Student: I have two sequences to work from. The target is a putative modified peptide from an unclassified Duganella, possibly just one domain of it: MNLPSHSSDAVNVLLDKLANDDDFRAKLLAQPAETLAGIGINAGAGDIPDLRTLPSKEVVQANRVAMQEKLGSPVAMALFLLAGTV
The starting binder is an antibody Fv, a heavy chain (HC) paired with a light chain (LC): VH: QVQLQQSGAELVRPGTSVKVSCKASGYTFTRLLLEWIKQRPGQGLEWIGVILPSSGYTNYNEKFRVKATLTADKSSSTAYMQLSSLTSDDSAVYFCARIQHDYWGQGTLVTVSA VL: DIVMTQAAPSVPVTPGESVSISCRSSKSLLWSPDDYLLFWFLQRPGQSPQVLIYRGSNRYSGVPDRFSGSGSGTAFTLRISRVEAEDVGVYYCMQSFDLPFTFGSGTRLEIK

The two are predicted to dock like this:
């Protein structure tokens, strides 16, 4: 059980689900604001990129450390990943 | 229509600071992540950094970490870039854009002249 | 930083003919099976850059189908068929795989 009470906790939950959970990945592309809220990441509905993409599970696994270290904000990480950047 | 409207051209002296604005407007303003790009004649395009207006989170190209300061005002949908300790190397056109790169401001010419 | 190289500073073309503009990256830009994190922009004289191709081969809304992008991890091509006078300008590739985002030096398309 992961309770995302810290920025690093929410980042790790996001990366774990992106690496392993096909249903989460599909929901994140279809309903990004709601799906992020479910893991404690509160991005405003107007903040989500229109042209969304996700890294493959392989890319997440290969770049996990860089993704973890990039961000002081889980919201910023989610928006970067959905826009297509590490 | 979505539009990024930048402030007008600036003629400034070396050693001073300048602040450029980028106001978002239109039917769909959906971007928190706004980026800034520098273009000098003959030197192409250089990415300066990005800001998430809701939190003030920033990420800078190391080349610009000391030179540029990015801020934003959510209530007016306006992003700002301040350039400090100006030199002739800072003379350029500066663009704002949203993170998907699909909408760009019209550019702001900054000229640093003694 | 990922280095983006556009080896040709300019490419001449006769109107109605096809041209290819090349770009190389110092690192693979593969993001998913469908996406390479490479963009192509056109900057016409006196204008800001406009996106033509996003994430490898996706044409942005309103971009004619005579523009197409392709790539193979570190080598990328923008093809323009049936070149028109309005295509004059500088073409830039850009990677968004890693921060800072970096651009190629540009390739000027010259008619005649």
């Amino acid at each position: 059980m992961n309770l995302p009470s810290h920025s690093s906790d929410a980042v790790n939950v996001l990366l774990d689900k992106l690496a392993n959970d096909d249903d989460f990945r599909a929901k994140l592309l279809a309903q990004p604001a709601e799906t992020l809220a479910g893991i404690g990441i509160n991005a405003g509905a107007g903040d989500i990129p229109d042209l969304r993409t996700l890294p493959s599970k392989e890319v997440v696994q290969a770049n996990r450390v860089a993704m973890q270290e990039k961000l002081g904000s889980p919201v910023a990480m989610a928006l970067f990943l959905l826009a297509g950047t590490v | 229509q979505v539009q990024l409207q930048q402030s007008g051209a600036e003629l400034v002296r070396p050693g001073t600071s300048v602040k450029v604005s980028c106001k978002a407007s239109g039917y769909t303003f959906t971007r928190l992540l706004l980026e800034w790009i520098k273009q000098r004649p003959g030197q192409g395009l250089e990415w300066i950094g990005v800001i998430l207006p809701s939190s003030g989170y920033t990420n800078y190209n190391e080349k610009f970490r000391v030179k540029a300061t990015l801020t934003a005002d959510k209530s007016s949908s306006t992003a700002y870039m301040q350039l400090s300790s100006l030199t002739s190397d800072d003379s350029a056109v500066y663009f704002c854009a949203r993170i998907q790169h699909d909408y760009w401001g019209q550019g702001t010419l900054v000229t640093v002249s003694a | 930083d990922i280095v983006m190289t556009q080896a040709a500073p300019s490419v001449p073309v006769t109107p109605g003919e096809s041209v290819s503009i090349s770009c190389r990256s110092s690192k693979s830009l593969l993001w998913s099976p469908d996406d390479y994190l490479l963009f192509w922009f056109l900057q016409r004289p006196g204008q800001s850059p406009q996106v033509l191709i996003y994430r490898g081969s996706n044409r942005y809304s309103g971009v004619p189908d005579r523009f197409s992008g392709s790539g193979s991890g570190t080598a990328f091509t923008l093809r323009i068929s049936r070149v028109e006078a309005e295509d004059v300008g500088v073409y830039y590739c850009m990677q968004s795989f890693d921060l800072p985002f970096t651009f190629g030096s540009g390739t000027r398309l010259e008619i005649k």
Where do they meet, and how far can I trust the picture?

Tutor: Everything here, poses and rankings alike, comes from computation; nobody has measured any of it. Residues are numbered sequentially along each chain, not by an antibody scheme. On the target, the site joins a loop from I48 to S56, a second around L71 to S73, the helix carrying V75, A76, L79 and F80, and the G84–V86 stretch after it. HC L33, V50 and I99 pack on target F80, while HC R98 forms a salt bridge with target D50. LC W31 is buried among target residues from both the first loop and the chain's end, and LC F97 pairs backbone to backbone with target V86.

Student: Trial 1 is LC D98→T, in CDR-L3. What happens when that acid becomes a neutral side chain?

Tutor: The mutant ranks level with the baseline, so the starting design stays. D98 only grazes target K70, T85 and V86 in the baseline. T98 makes an H-bond to K70, a polar contact that may offset the lost negative charge.

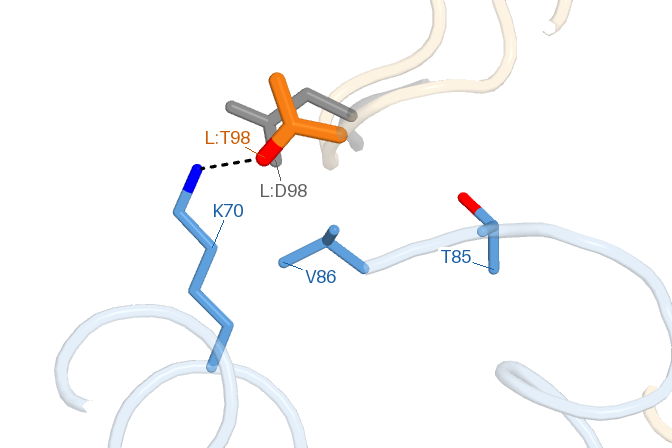
LC D98→T, with the old side chain in gray, the new one in orange and target K70, T85 and V86 in blue. Only one of the repeated predictions is pictured each time, with dashes for its possible hydrogen bonds; the text follows the consensus of the predictions, so the two can differ.

Student: Trial 2 is HC Y57→F, in CDR-H2. That removes one hydroxyl. Does it matter?

Tutor: It does: the mutant is a better predicted binder and becomes the baseline. Y57's side chain H-bonds to the backbone of target K70 and packs on A76 and F80. F57 gives up that H-bond and packs on target L71, S73 and A76 instead. Presumably a purely hydrophobic ring suits this largely greasy patch better than one carrying a polar group.

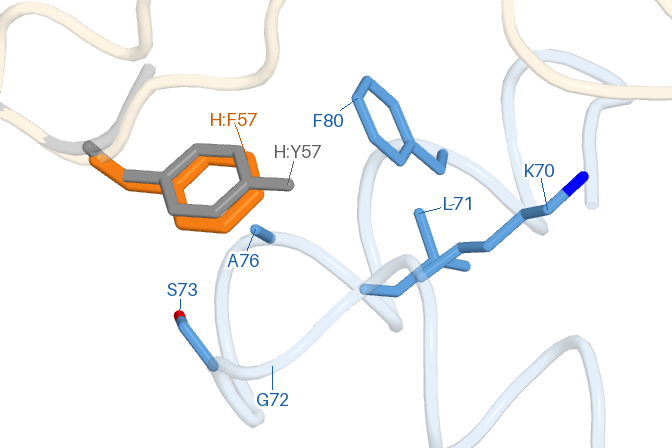
HC Y57→F beside target K70, L71, G72, S73, A76 and F80.

Student: With F57 in place, trial 3 is LC L37→A, in CDR-L1. How does the smaller side chain fare?

Tutor: It scores about the same as the baseline, which is kept. L37 packs on target G84, whereas A37 just brushes T85. Elsewhere, HC V50 and I99 lose their packing on target F80, but LC F101 gains some there and LC F39 packs on T85. The gains and losses may roughly cancel.

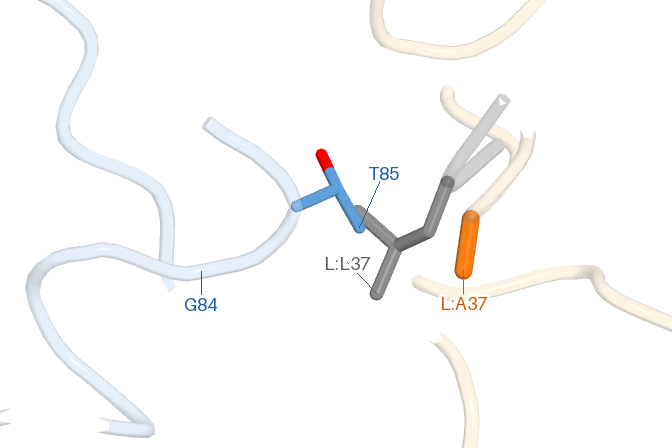
LC L37→A near target G84 and T85.

Student: Trial 4 is LC S96→A, in CDR-L3. What does taking away this hydroxyl do?

Tutor: This mutant ranks lower, and the baseline holds. S96 uses its side chain to H-bond to the backbone of target G84 and its own backbone to H-bond to T85. A96 keeps neither and only touches T85. Alanine has no polar side-chain group, so the G84 bond cannot be replaced, which probably contributes. LC W31 also loses packing on target T53 and G84, despite a new H-bond from LC K27 to target N63.

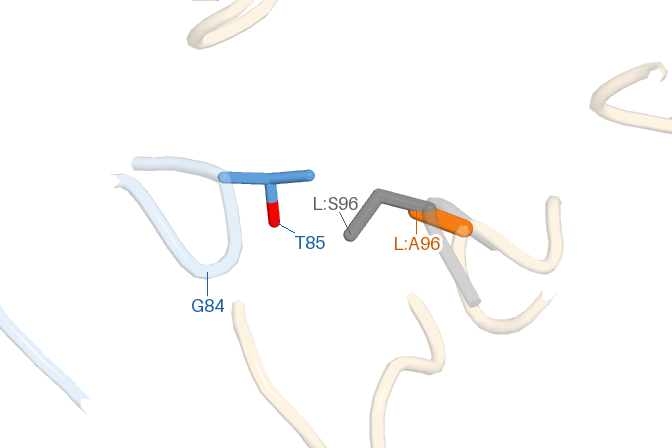
LC S96→A near target G84 and T85.

Student: Trial 5 is LC S32→R, in CDR-L1, which puts a long, positively charged side chain by the target's first loop. Does the extra reach pay?

Tutor: No; it scores below the baseline, which doesn't change. S32 lightly touches target T53, L54 and S56. R32 H-bonds to T53 and packs on S56, so it gains contacts and is still predicted to bind less well. One possible cost is placing a bulky charge where a small side chain sat. HC Q100 also loses its H-bond to the backbone of target D50.

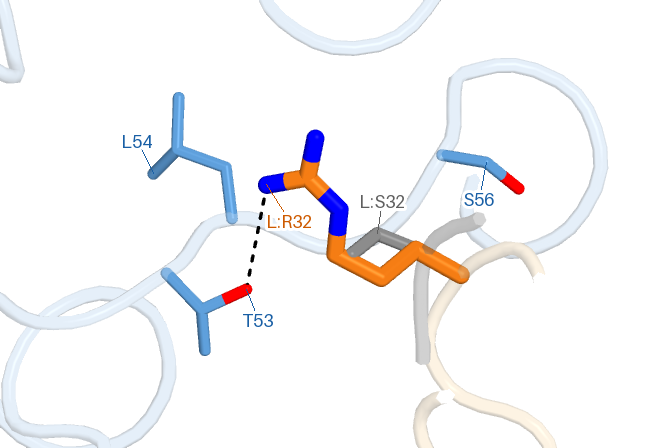
LC S32→R facing target T53, L54 and S56.

Student: Trial 6 pairs HC L52→Y, in CDR-H2, with LC F97→L, in CDR-L3. What comes of the two together?

Tutor: The pair ranks far lower than the baseline, which stays put. HC L52 packs on target L79; Y52 packs on V75 and L79 and adds an H-bond to D47. On the other chain, F97 packs on target N63 and V86 and shares a backbone-to-backbone H-bond with V86, while L97 hardly touches V86. The contacts are lost mainly on the LC side, so F97→L looks the likelier culprit, but no variant separates the two mutations.

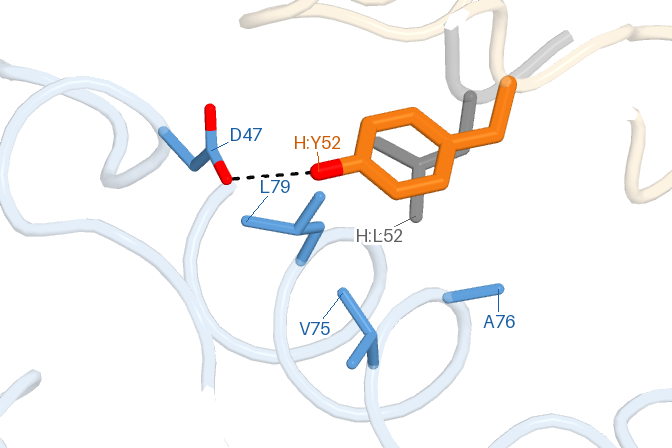
HC L52→Y, one of this trial's two mutations, near target D47, V75, A76 and L79.

Student: Trial 7 also has two mutations, HC R31→Y in CDR-H1 and LC S32→H in CDR-L1. Where does that leave the design?

Tutor: It is a poorer predicted binder, so the baseline is unchanged. HC R31 packs on target D47, and Y31 packs on both G46 and D47, though without the positive charge that could favor an acidic neighbor. LC H32, like S32, makes only light contact with the first loop. HC Q100 again loses its H-bond to the backbone of D50. Neither mutation can be blamed alone.

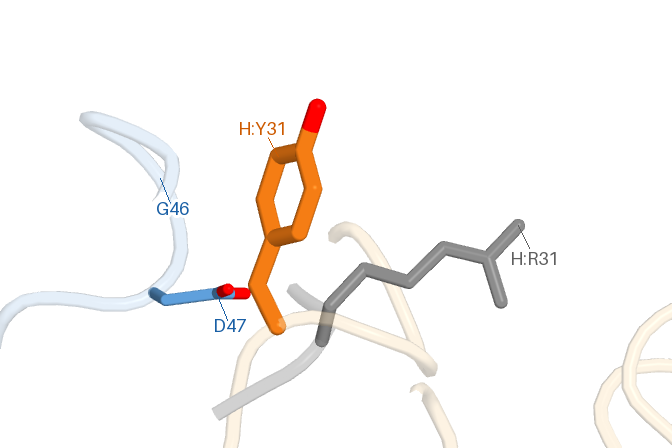
HC R31→Y, one of this trial's two mutations, near target G46 and D47.

Student: Trial 8 is HC F29→G, also in CDR-H1. What follows from swapping a large aromatic for no side chain at all?

Tutor: The mutant scores above the baseline and replaces it. F29 has no steady contact with the target, and G29 merely skims G46 and D47. Those contacts don't explain the gain, so I would take the result without a mechanism.

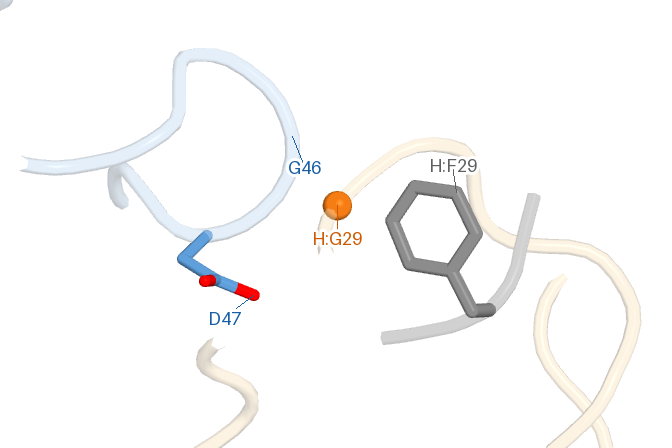
HC F29→G near target G46 and D47, with the old binder laid onto the new pose.

Student: Trial 9, built on G29, is LC F101→Y, in CDR-L3. Does adding a hydroxyl here change the ranking?

Tutor: Hardly; it comes out even with the baseline, which remains. F101 packs on target T85. Y101 keeps that packing and adds an H-bond to the same residue, but HC R31 loses its packing on D47. The extra polar contact brings no predicted advantage overall.

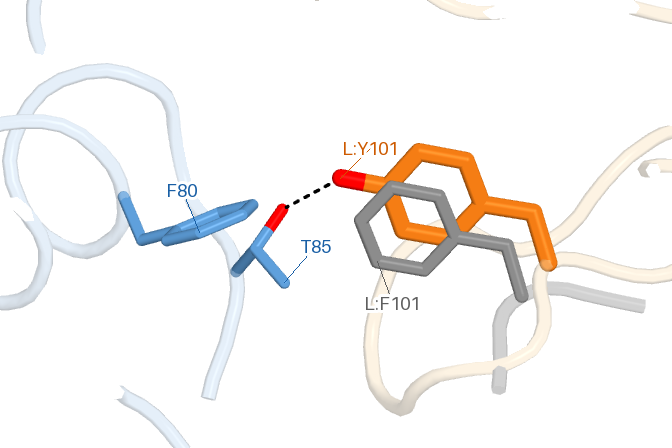
LC F101→Y near target F80 and T85.

Student: Trial 10 is LC W31→Y, in CDR-L1, at the most buried residue you described. What does the smaller aromatic do?

Tutor: It ranks higher and becomes the baseline. W31 packs on a long list of target residues, T53, L54, P55, V59, M67, L81, G84, T85 and V86. Y31 gives up V59, M67 and the packing on L81, but keeps the rest and the backbone-to-backbone H-bond with S56. Its side chain also H-bonds to the backbone of L81. A ring that is still aromatic but smaller, with a hydroxyl able to H-bond, plausibly suits this pocket.

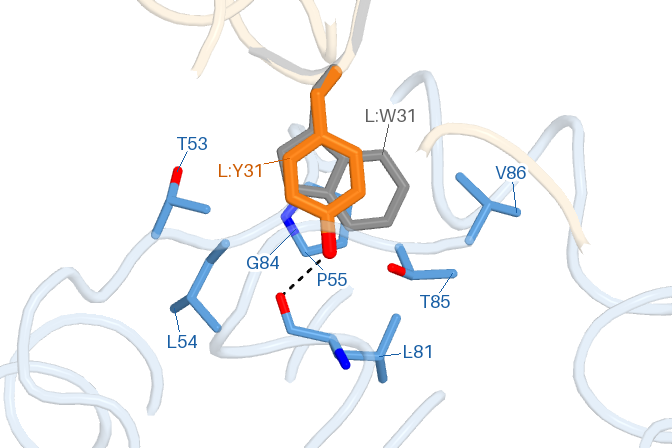
LC W31→Y among target T53, L54, P55, L81, G84, T85 and V86.

Student: Trial 11 combines HC T28→S, in CDR-H1, with LC L37→Q, in CDR-L1. How does that pair do against the Y31 baseline?

Tutor: The pair is a better predicted binder, and both mutations carry forward. HC T28 only brushes target G46, and S28 has no steady contact. LC Q37 packs on target G84 just as L37 does. Around them, LC S32 now packs on S56, and LC R55 packs on L51 and H-bonds through its side chain to the backbone of A83, while LC S96 loses its side-chain H-bond to G84. The rearrangement is on the LC side, which hints at Q37, but the two were never tested apart.

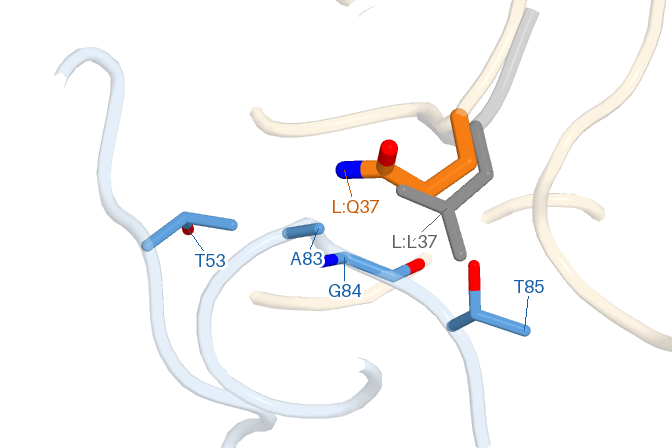
LC L37→Q, one of this trial's two mutations, near target T53, A83, G84 and T85.

Student: Trial 12 is LC Y31→F plus LC Q37→L, both in CDR-L1. What happens when both polar groups go?

Tutor: The double mutant scores far below the baseline, which stands. Y31's side chain H-bonds to the backbones of target L81 and T85; F31 has no hydroxyl and loses both, though it still packs on T53, L54, P55, G84 and V86. L37 trades packing on G84 for T85 and V86. Losing polar groups at both positions may be what hurts, but their shares can't be split. On the heavy chain, F57 loses target F80, and Q100 loses P49 and the D50 backbone.

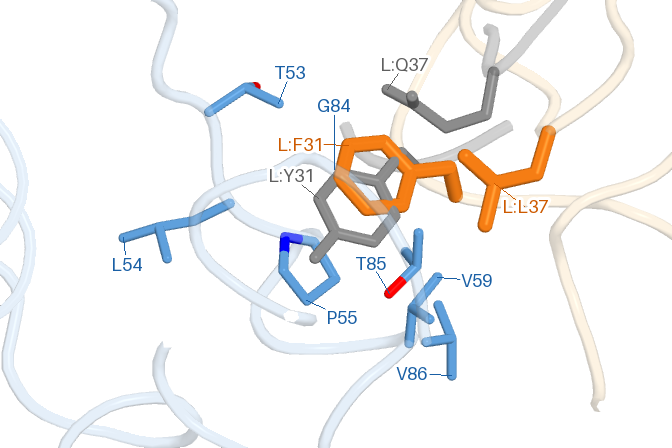
LC Y31→F and Q37→L near target T53, L54, P55, V59, G84, T85 and V86.

Student: Trial 13 is HC R98→T, in CDR-H3. You mentioned a salt bridge there at the outset. Is the charge needed?

Tutor: Apparently not in this context: the mutant ranks about level, and the baseline is retained. By now R98 barely touches target D50, so the starting salt bridge is no longer there to lose. T98 makes no steady contact, and HC Q100 drops an H-bond to D50, with little predicted effect.

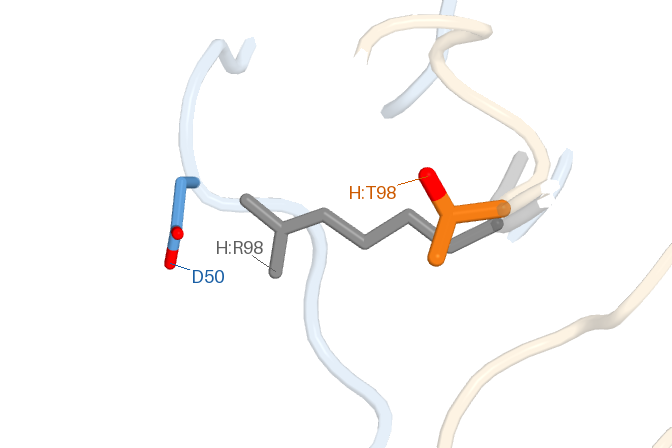
HC R98→T near target D50.

Student: Trial 14 returns to CDR-L3 with LC S96→N. Does a longer polar side chain work at this spot?

Tutor: It is tolerated, scoring about the same, so S96 stays in the baseline. S96 now H-bonds to target T85 through its backbone alone. N96 keeps that bond and adds side-chain H-bonds to T85 and to the backbone of A83. In exchange, LC R55 gives up its own H-bond to A83 and its packing on L51, which may cancel the benefit.

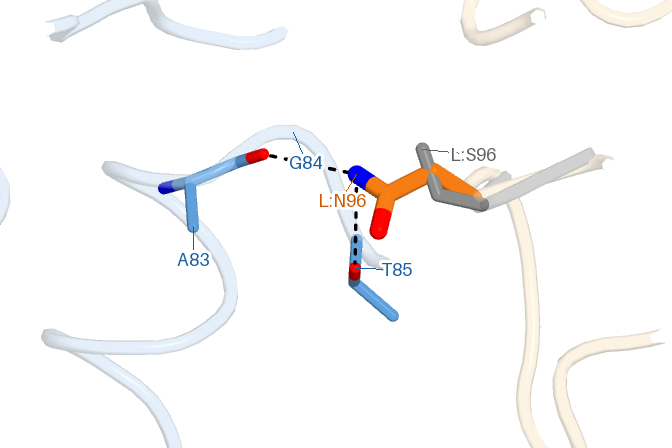
LC S96→N near target A83, G84 and T85.

Student: Trial 15 is LC Y54→W, in the framework. Does a larger aromatic help at the edge?

Tutor: There is no real change in rank, and the baseline is kept. Y54 lightly touches target L51, while W54 packs on it. Meanwhile HC Q100 loses its H-bond to the backbone of L51, so one contact may simply stand in for another.

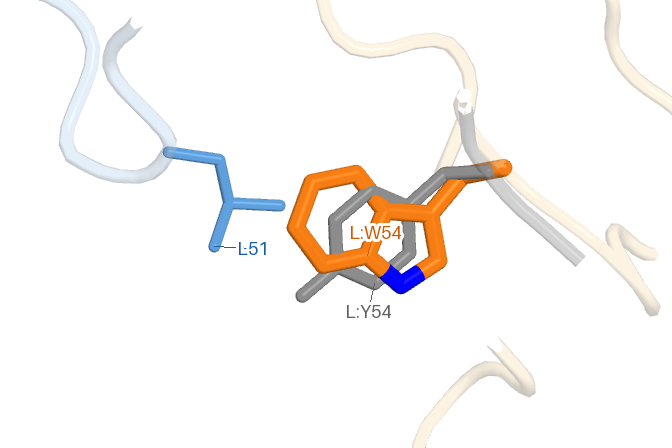
LC Y54→W near target L51.

Student: Trial 16 is HC S28→L, in CDR-H1. What does a greasy side chain do there?

Tutor: It ranks on a par with the baseline, which is not replaced. Neither S28 nor L28 has steady contact with the target, which fits the flat result. HC Q100 loses its H-bond to the backbone of L51.

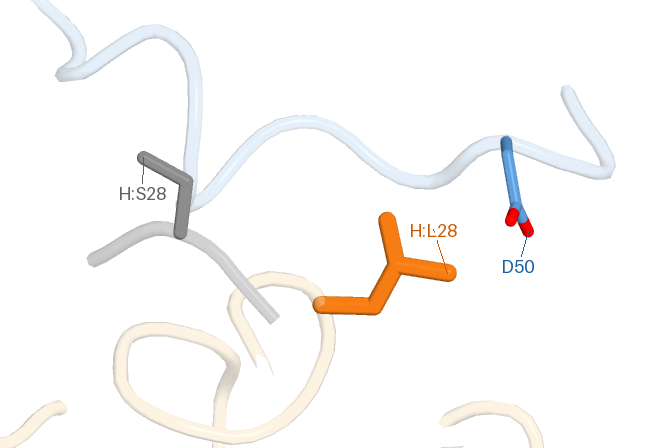
HC S28→L near target D50, with the old binder laid onto the new pose.

Student: Which design stands at the end, then?

Tutor: The trial 11 design, carrying HC T28→S, F29→G and Y57→F with LC W31→Y and L37→Q. It ranks far higher than the start, and its modelled interface is confident: VH: QVQLQQSGAELVRPGTSVKVSCKASGYSGTRLLLEWIKQRPGQGLEWIGVILPSSGFTNYNEKFRVKATLTADKSSSTAYMQLSSLTSDDSAVYFCARIQHDYWGQGTLVTVSA VL: DIVMTQAAPSVPVTPGESVSISCRSSKSLLYSPDDYQLFWFLQRPGQSPQVLIYRGSNRYSGVPDRFSGSGSGTAFTLRISRVEAEDVGVYYCMQSFDLPFTFGSGTRLEIK

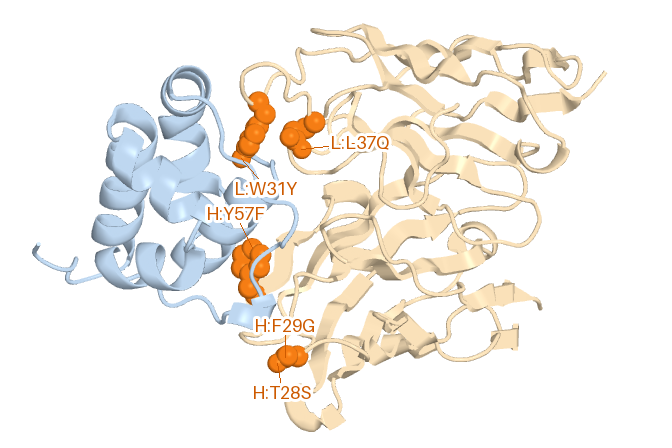
The whole final complex, target in pale blue and binder in pale orange, with the side chains that differ from the start as orange spheres.

Student: So what does this target want from a binder?

Tutor: The predictions favor a hydrophobic HC surface against target F80 and its neighbors. L33, V50 and I99 supply it without having been varied, and at HC 57 phenylalanine is preferred to tyrosine. At LC 31 they favor tyrosine over tryptophan; phenylalanine fared badly, but only alongside Q37→L, so the hydroxyl's value is likely rather than shown. Glutamine at LC 37 is in the best design, though it was only tested with partners, and leucine and alanine ranked level there earlier.

LC 96 seems to want a polar side chain: serine and asparagine rank level, while alanine, tried in an earlier baseline, ranks lower. LC 32 is best left as a small serine, since arginine ranks lower and so does histidine, though that came with HC R31→Y. Keep LC F97 packed and paired with target V86, and be wary of changing it or HC L52, whose joint replacement ranks far lower.

Other positions are forgiving. LC 54, 98 and 101, and HC 28 and 98, accept the single swaps tried with little change. Glycine at HC 29 is favored for reasons the contacts don't reveal. The broader caution is that added contacts don't guarantee a better rank: arginine at LC 32 gained some and still fell.